The target was a bacterial DUF4326 domain-containing protein: MIKIIKINKYKRLVNEYYIGRNFGNLEGSVLGNKFKINRDGDRKEVIEKYRKWLWKEVKKKEGKVWNELMMLVKEVKAGKDIYLSCWCKPLECHGDVIKSCIEWLIKEGH

The starting binder was a nanobody of 126 residues: QVQLQESGGGLVQAGGSLRLSCAASGNIDDISYTGWYRQAPGKERELVASISYRGRTDYADSVKGRFTISRDNAKNTVYLQMNSLKPEDTAVYYCAAGLAFIGYGGRSNEEYYNYWGQGTQVTVSS

The predicted pose of the binder on its target:
């Protein structure tokens, strides 16, 4: 189904989707967390801000964020295991919100 | 910071009807699901009905065809119309609201509902 993993840039997986920000030569995702620990709050506050931001994006049902989510939804509905990779594991992060969002979208009939 | 206030409970004869209301206030833009749960004495709390942000509804098998959940967005209020009431519908009815993307959103599992009302008693006599 959906797994959130710590990225290993030397051993990327099949059906792995990077969900972090720009990092060296690694291009950031449109799902990358726009909020930074310390600048925007502690880890819990940052994740809460990200959740609210993602909800607003999902309600639009259009744009780059929506299109990325719909691609991931299609992969999961096709029975594929997908891996969302970021630098934050084993700590909780915006990836947990993305997973819950995909599950919600499937439940809603997307 | 969401507050939920139930109303409309009471005593009713079997075969009768009641309409429960759940008025939401506070930071309500975050609500992705609202549901009604009930708990009879000595029993586990169970989901009765839920309605999503998009208006998708789900019902417990025991109430399908008799109960209808609906929403009035202008009043920030969710209703449960309960028709053809039976003594086994006797319970405390709780309104609950779930925030978008916390846990397993939209499931009937109580852990995914972040805010709860105080409950309203429904008693159906034979």
């Amino acid at each position: 189904m959906i797994k959130i993993i710590k990225i290993n840039k030397y051993k990327r997986l099949v059906n792995e989707y990077y969900i972090g920000r720009n990092f060296g030569n690694l291009e950031g995702s449109v799902l990358g967390n726009k909020f930074k620990i310390n600048r925007d709050g502690d880890r819990k506050e940052v994740i809460e801000k990200y959740r609210k931001w993602l909800w607003k994006e999902v309600k639009k049902k259009e744009g780059k964020v929506w299109n990325e989510l719909m691609m991931l939804v299609k992969e999961v509905k096709a029975g594929k295991d997908i891996y969302l990779s970021c630098w934050c594991k084993p700590l909780e992060c915006h990836g947990d919100v993305i997973k819950s969002c995909i599950e919600w979208l499937i439940k809603e009939g997307h | 910071q969401v507050q939920l206030q139930e109303s409309g409970g009471g005593l009713v004869q079997a075969g009768g009807s009641l309409r429960l209301s759940c008025a939401a206030s506070g930071n309500i833009d975050d609500i992705s699901y609202t549901g009604w749960y009930r708990q009879a004495p000595g029993k586990e709390r169970e989901l009765v009905a839920s309605i999503s942000y998009r208006g998708r509804t789900d019902y417990a098998d025991s109430v399908k065809g008799r109960f209808t959940i609906s929403r009035d967005n202008a009043k920030n209020t969710v209703y449960l119309q309960m028709n053809s009431l039976k003594p086994e519908d006797t319970a405390v009815y709780y309104c609950a609201a779930g925030l978008a993307f916390i846990g397993y959103g939209g499931r009937s599992n109580e852990e995914y509902y972040n805010y709860w009302g105080q409950g309203t008693q429904v008693t159906v006599s034979s």

Let's begin with the site, which was mostly helical. The target offered a hydrophobic patch around Trp55, Val58 and Trp104, bordered by charged residues such as Glu48, Arg51, Lys61, Lys107 and Glu108. Each round mutated the best design so far, which I'll call the template. Every structure and outcome here was computed, and none was measured.

## Round 1: Phe101Tyr

In the binder's CDR3, Phe101 nestled among target residues including Leu54, Trp55, Val58, Val97 and Trp104. Phe101Tyr was predicted to come out far behind the template. No reliable pose emerged, but a hydroxyl was probably costly to bury in such a greasy pocket.

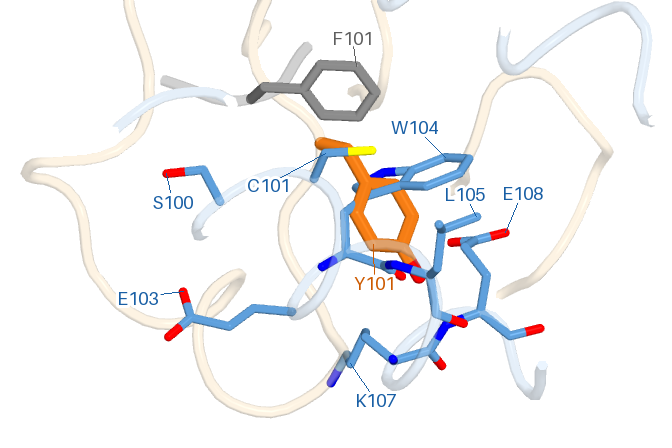
Phe101Tyr is laid onto the earlier pose, old side chain gray and new orange, with target residues including Ser100, Cys101 and Trp104 in blue. Throughout, dashed lines are the polar contacts of just the one model drawn; the text counts only contacts that most of the models share.

## Round 2: Phe101Trp

Phe101Trp offered the same pocket a larger ring system. With it, the binder was expected to bind worse. Its placement was uncertain, so I can only suggest that the indole was too bulky.

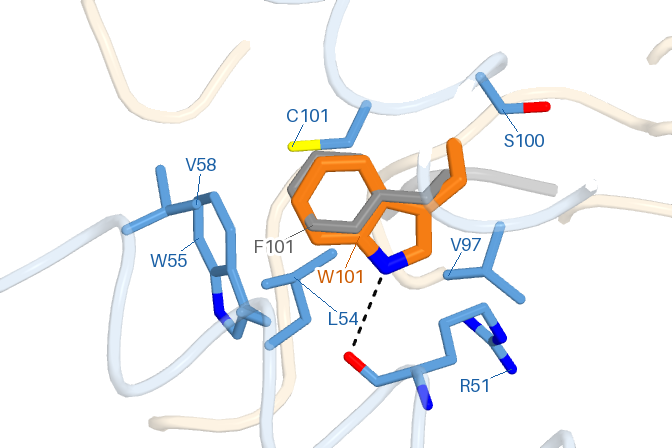
Phe101Trp is shown with target Leu54, Trp55, Val58 and Val97.

## Round 3: Phe101Met

Phe101Met traded the ring in that pocket for a flexible hydrophobic chain. It rendered the binder less potent in the prediction, again without a dependable pose. Apparently the pocket required shape as well as hydrophobicity.

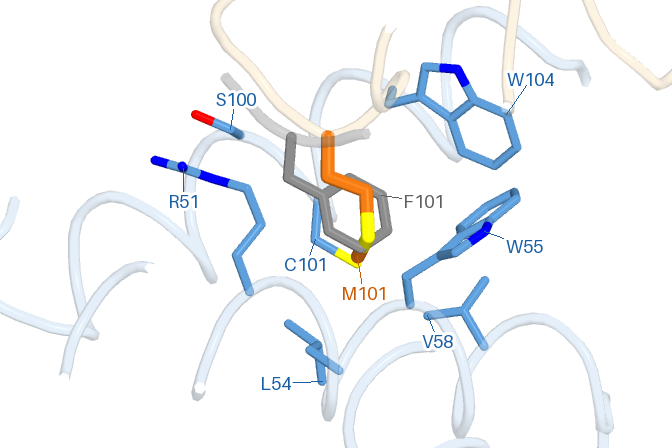
Phe101Met is shown with target Trp55, Val58 and Trp104.

## Round 4: Arg54Phe

Arg54, in CDR2, lay against target Glu108 and near the like charge of Lys61. Arg54Phe was flagged for a large predicted affinity gain and entered the template. The ring settled against target Val58, Lys59, Lys61 and Trp104, while binder Leu99 left target Arg51. It probably both relieved repulsion and covered more hydrophobic surface.

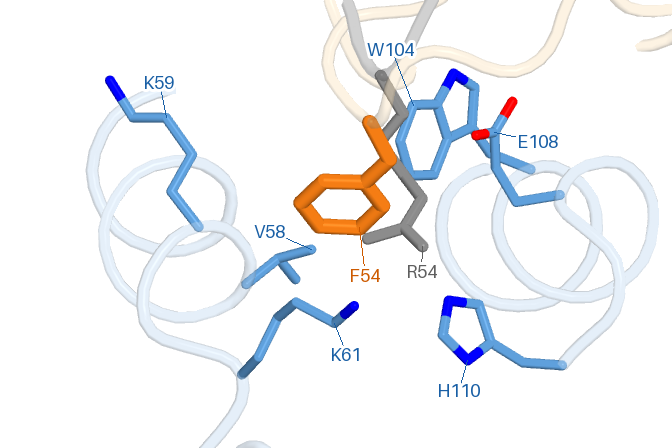
Arg54Phe is shown with target Val58, Lys59, Lys61 and Trp104.

## Round 5: Ala100Tyr

Ala100, in CDR3, touched target Trp55 and made a backbone hydrogen bond to Arg51. Ala100Tyr was computed to fall behind the template. The tyrosine touched target Arg51, Lys52 and Trp55, but that hydrogen bond disappeared, as did binder Asp30's salt bridge to Arg51. The bulk may have displaced these polar partners.

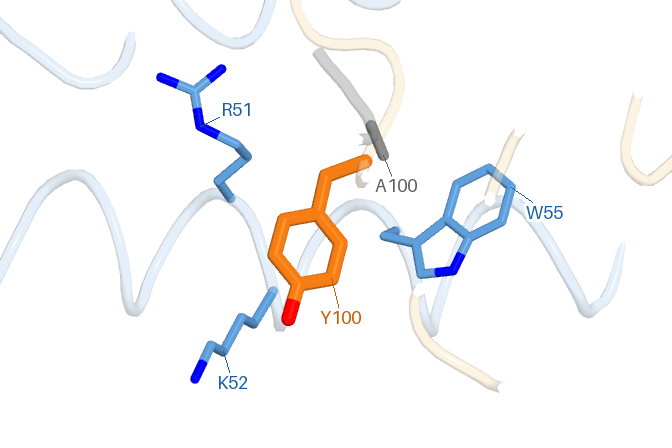
Ala100Tyr is shown with target Arg51, Lys52 and Trp55.

## Round 6: Phe101Thr/Tyr104Asn

This pair changed the binder's pocket residue and its Tyr104, which rested on target Lys99, Ser100 and Glu103. With Phe101Thr/Tyr104Asn, binding was expected to be far worse. The binder could not be placed reliably. Losing the phenyl ring was a likely cause, although the two mutations were not separated.

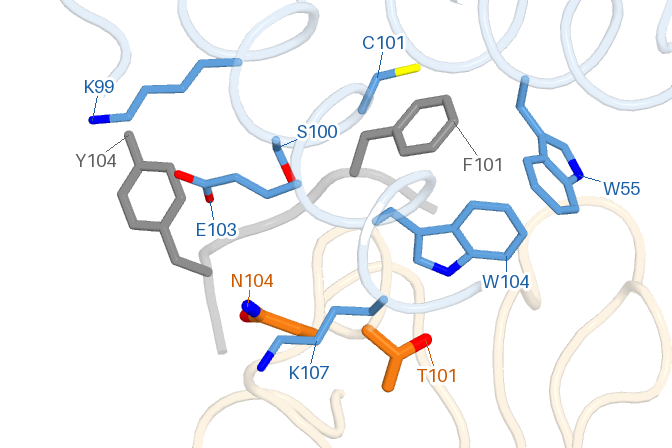
Phe101Thr/Tyr104Asn is laid onto the earlier pose, with target Trp55, Ser100, Glu103 and Trp104.

## Round 7: Ile102Arg/Tyr104Asp

In CDR3, Ile102 leaned on target Arg51, and Tyr104 still lay across target Lys99, Ser100 and Glu103. Ile102Arg/Tyr104Asp made the binder more potent in the prediction, and both were carried forward.

Arg102 formed a salt bridge with target Glu48 and a backbone hydrogen bond to Ser100, while lying against Arg51 despite their like charges. Asp104 made a backbone hydrogen bond to target Lys107. The pair plausibly suited the charged rim, though neither could be credited alone.

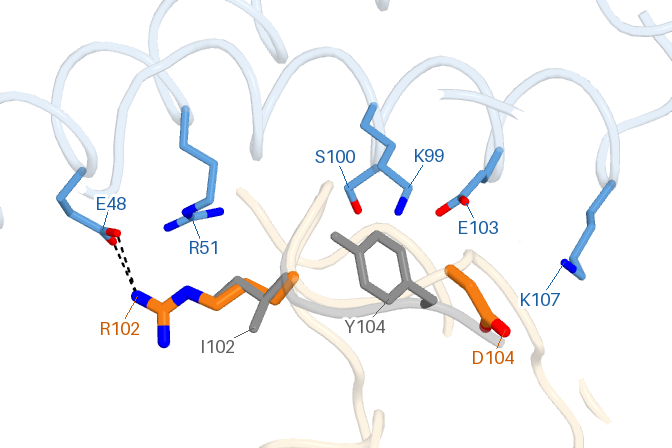
Ile102Arg/Tyr104Asp is shown with target Glu48, Arg51, Ser100 and Lys107.

## Round 8: Arg56Tyr/Arg107Glu

Two binder arginines met target Glu108: Arg56 of CDR2 by packing, and Arg107 of CDR3 by a salt bridge. Arg56Tyr/Arg107Glu was flagged for a predicted affinity loss. Tyr56 touched target Glu108 and His110, Glu107 only grazed target Lys107, and binder Asp104 lost its hydrogen bond. Removing positive charge around Glu108 probably hurt.

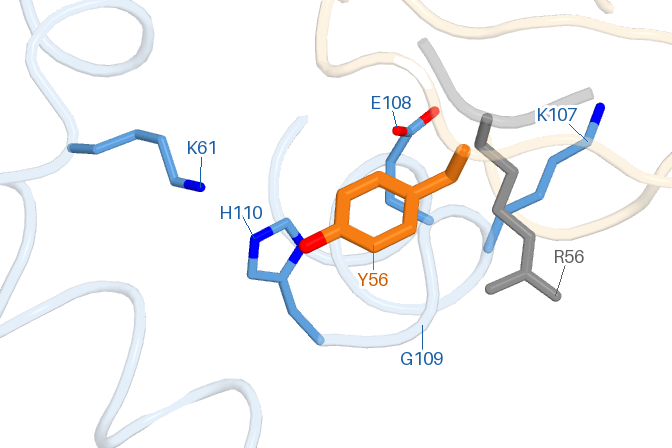
Arg56Tyr is shown with target Lys107, Glu108 and His110.

## Round 9: Arg56Tyr

Next came Arg56Tyr alone, replacing just the CDR2 arginine beside target Glu108. It was predicted to finish far behind the template, and gave no trustworthy pose. That suggested arginine suited this acidic spot, but the contacts did not explain why the single mutation fared worse than the pair.

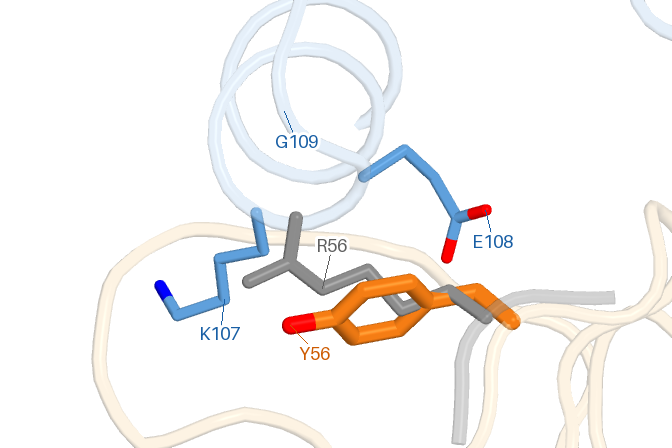
Arg56Tyr is laid onto the earlier pose, with target Lys107, Glu108 and Gly109.

## Round 10: Arg102Gly

Binder Arg102 bridged to target Glu48 and also contacted Arg51 and Ser100. With Arg102Gly, the binder was expected to bind far worse. Glycine kept no lasting hold on the target, so the cost likely came from lost charge pairing and packing, perhaps with a floppier loop.

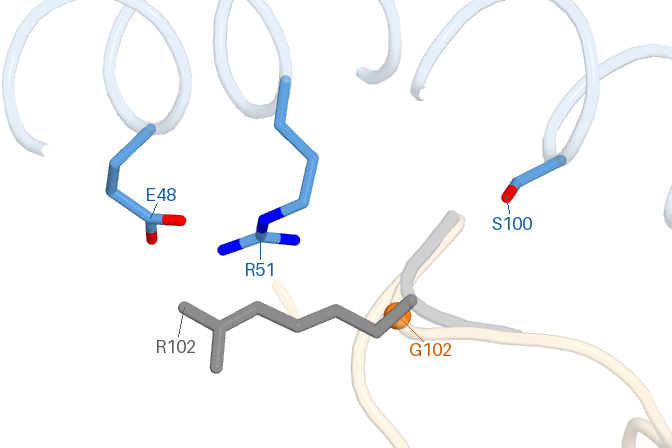
Arg102Gly is shown with target Glu48, Arg51 and Ser100.

## Round 11: Ser32Tyr

Over in CDR1, Ser32 sat against target Trp55 and Trp104. Ser32Tyr left the binder far less potent, as modelled. Tyrosine kept both contacts and added a hydrogen bond to target Glu108, but binder Phe54 shifted off target Val58, Lys59 and Trp104 toward Trp55. The new ring seemed to crowd its neighbour out of place.

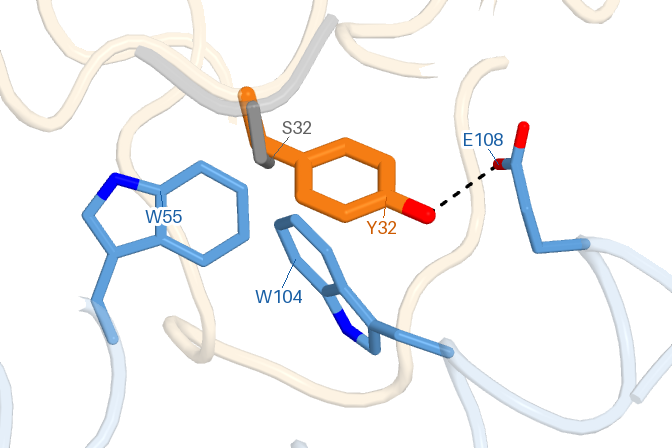
Ser32Tyr is shown with target Trp55, Trp104 and Glu108.

## Round 12: Asp104Pro

Binder Asp104 held target Lys107 through a backbone hydrogen bond. Asp104Pro was flagged as making little difference to predicted affinity, and the template stayed. Proline lost that bond and merely brushed target Glu103, suggesting that the aspartate contributed little.

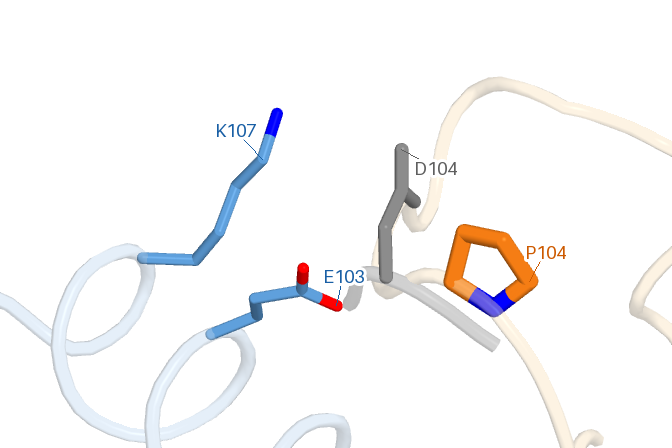
Asp104Pro is shown with target Glu103 and Lys107.

## Round 13: Ser32Ile

Ser32Ile put a branched hydrophobic group where serine met target Trp55 and Trp104. It was computed to trail the template. Both contacts remained, but binder Phe54 lost target Val58 and Lys59, and binder Phe101 lost target Arg51. Once again, extra bulk appeared to disturb nearby packing.

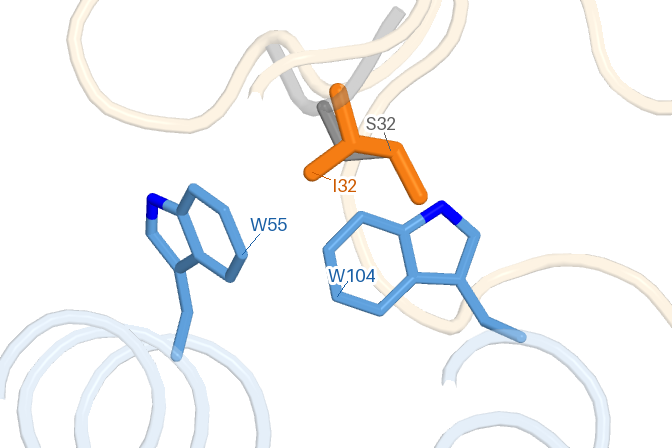
Ser32Ile is shown with target Trp55 and Trp104.

## Round 14: Ser32Ala/Asp104Pro

This pair changed the serine beside the target's tryptophans and the aspartate bonded to its Lys107. With Ser32Ala/Asp104Pro, the binder was expected to bind about equally well, and neither mutation was kept. Ala32 touched both tryptophans, while binder Pro104, Gly105 and Arg56 hydrogen-bonded with target Lys107. Small size seemed to matter more than a hydroxyl at position 32.

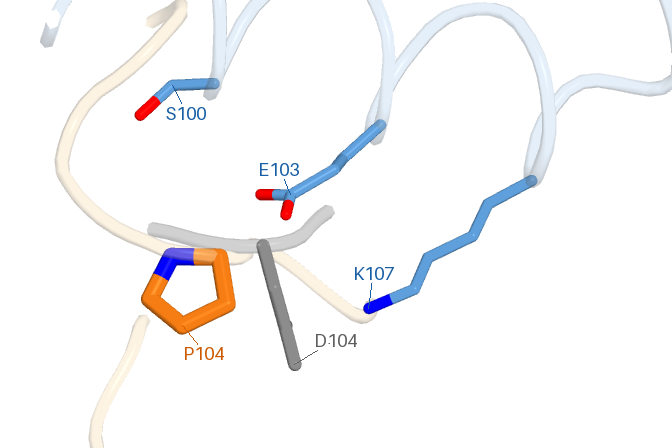
Asp104Pro is shown with target Ser100, Glu103 and Lys107.

## Round 15: Phe54Tyr

Binder Phe54 lay against target Val58, Lys59, Lys61 and Trp104. Phe54Tyr lowered the binder's predicted potency. Tyrosine hydrogen-bonded to the backbone of target Val58 and touched Lys61, Trp104, Glu108 and His110, while binder Tyr33 lost target Trp104. Satisfying the hydroxyl may have pulled the ring from a better seat.

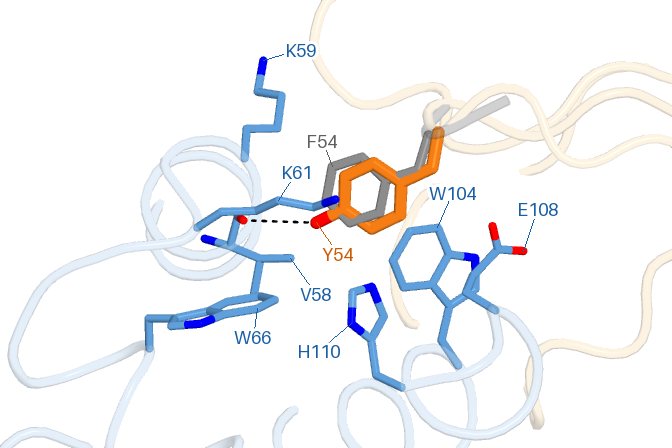
Phe54Tyr is shown with target Val58, Lys61, Trp104 and His110.

## Round 16: Tyr53Phe/Arg102Pro

Tyr53, in CDR2, rested on target Trp55 and Lys59, while binder Arg102 engaged target Glu48, Arg51 and Ser100. Tyr53Phe/Arg102Pro was flagged for a computed affinity loss. Phe53 kept its contacts, but Pro102 touched only target Trp104, and binder Asp30 lost its salt bridge. I suspect the proline, though it was never tried alone.

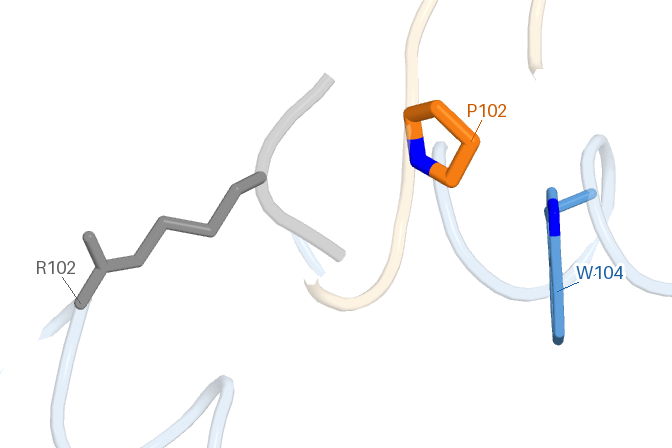
Arg102Pro is shown beside target Trp104, with the old binder laid onto the new pose.

## Round 17: Gly106Ser

Gly106, in CDR3, only skimmed target Lys107. Gly106Ser was predicted to come out ahead and entered the template. Serine touched Lys107 just as lightly, so its own contacts did not explain the gain. It may have steadied the loop; elsewhere, binder Asp30 no longer sat near the like charge of target Glu48.

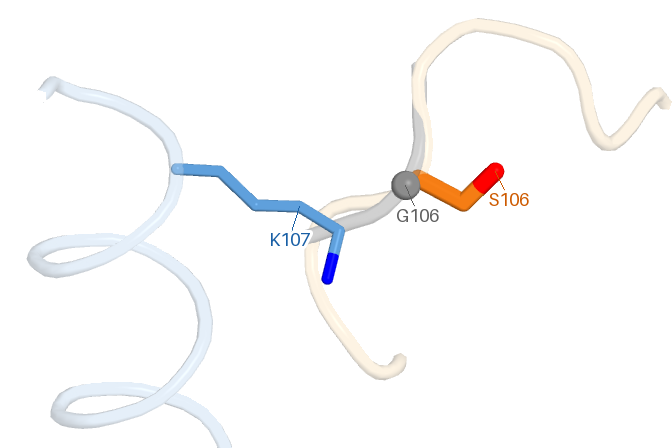
Gly106Ser is shown with target Lys107.

## Round 18: Phe54Gly/Arg56Leu

Binder Phe54 now spanned target Val58, Lys59, Lys61, Trp66, Trp104 and Glu108. Binder Arg56 touched Glu108 and bonded to the backbone of target Lys107. With Phe54Gly/Arg56Leu, binding was expected to be worse. Gly54 made only a backbone hydrogen bond to Glu108, and Leu56 kept the packing without the bond. Either loss could have contributed.

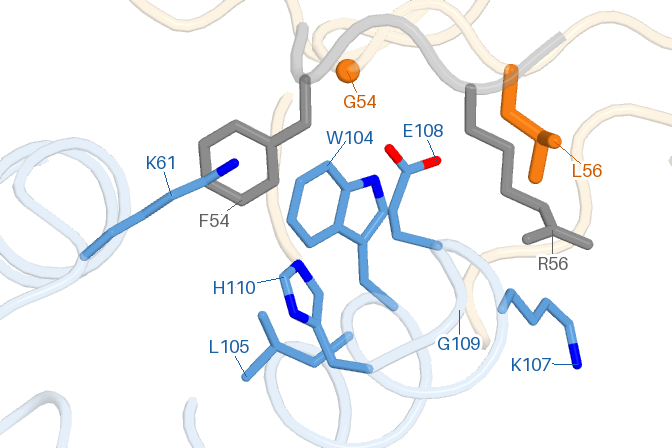
Phe54Gly/Arg56Leu is shown with target Lys61, Trp104, Lys107 and Glu108.

## What the target wanted

The best design carried Arg54Phe/Ile102Arg/Tyr104Asp/Gly106Ser. It had a confidently modelled interface and was predicted to bind far better than the starting nanobody.

Its sequence was: QVQLQESGGGLVQAGGSLRLSCAASGNIDDISYTGWYRQAPGKERELVASISYFGRTDYADSVKGRFTISRDNAKNTVYLQMNSLKPEDTAVYYCAAGLAFRGDGSRSNEEYYNYWGQGTQVTVSS

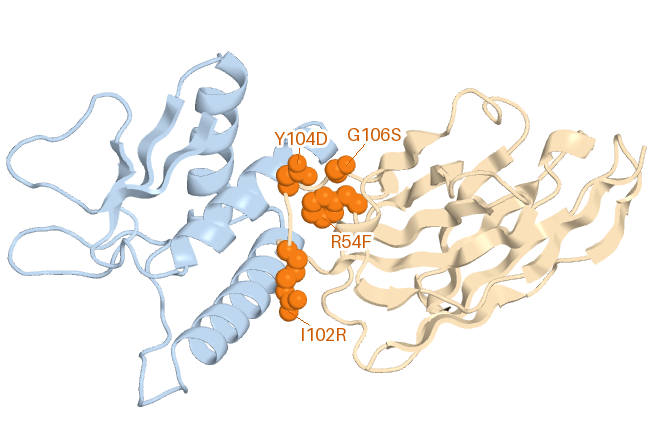
The whole final complex is shown with the target pale blue, the binder pale orange and the mutated side chains as orange spheres.

So what should you take home? The predictions favored plain phenyl rings at binder positions 101 and 54, covering the target's hydrophobic patch around Val58 and Trp104. Beside them, they favored small residues: serine or alanine at 32, and alanine at 100.

Around the rim, they favored binder Arg102 facing target Glu48 and binder Arg56 beside target Glu108. The best design also kept salt bridges from its Asp30 and Arg107 to target Arg51 and Glu108, respectively. Binder position 104 accepted aspartate or proline, and serine was preferred to glycine at 106.

They argued against adding a hydroxyl to either phenyl ring, replacing those rings, enlarging positions 32 or 100, or stripping away the rim arginines. Even a new hydrogen bond did not pay when the packing around it was disturbed.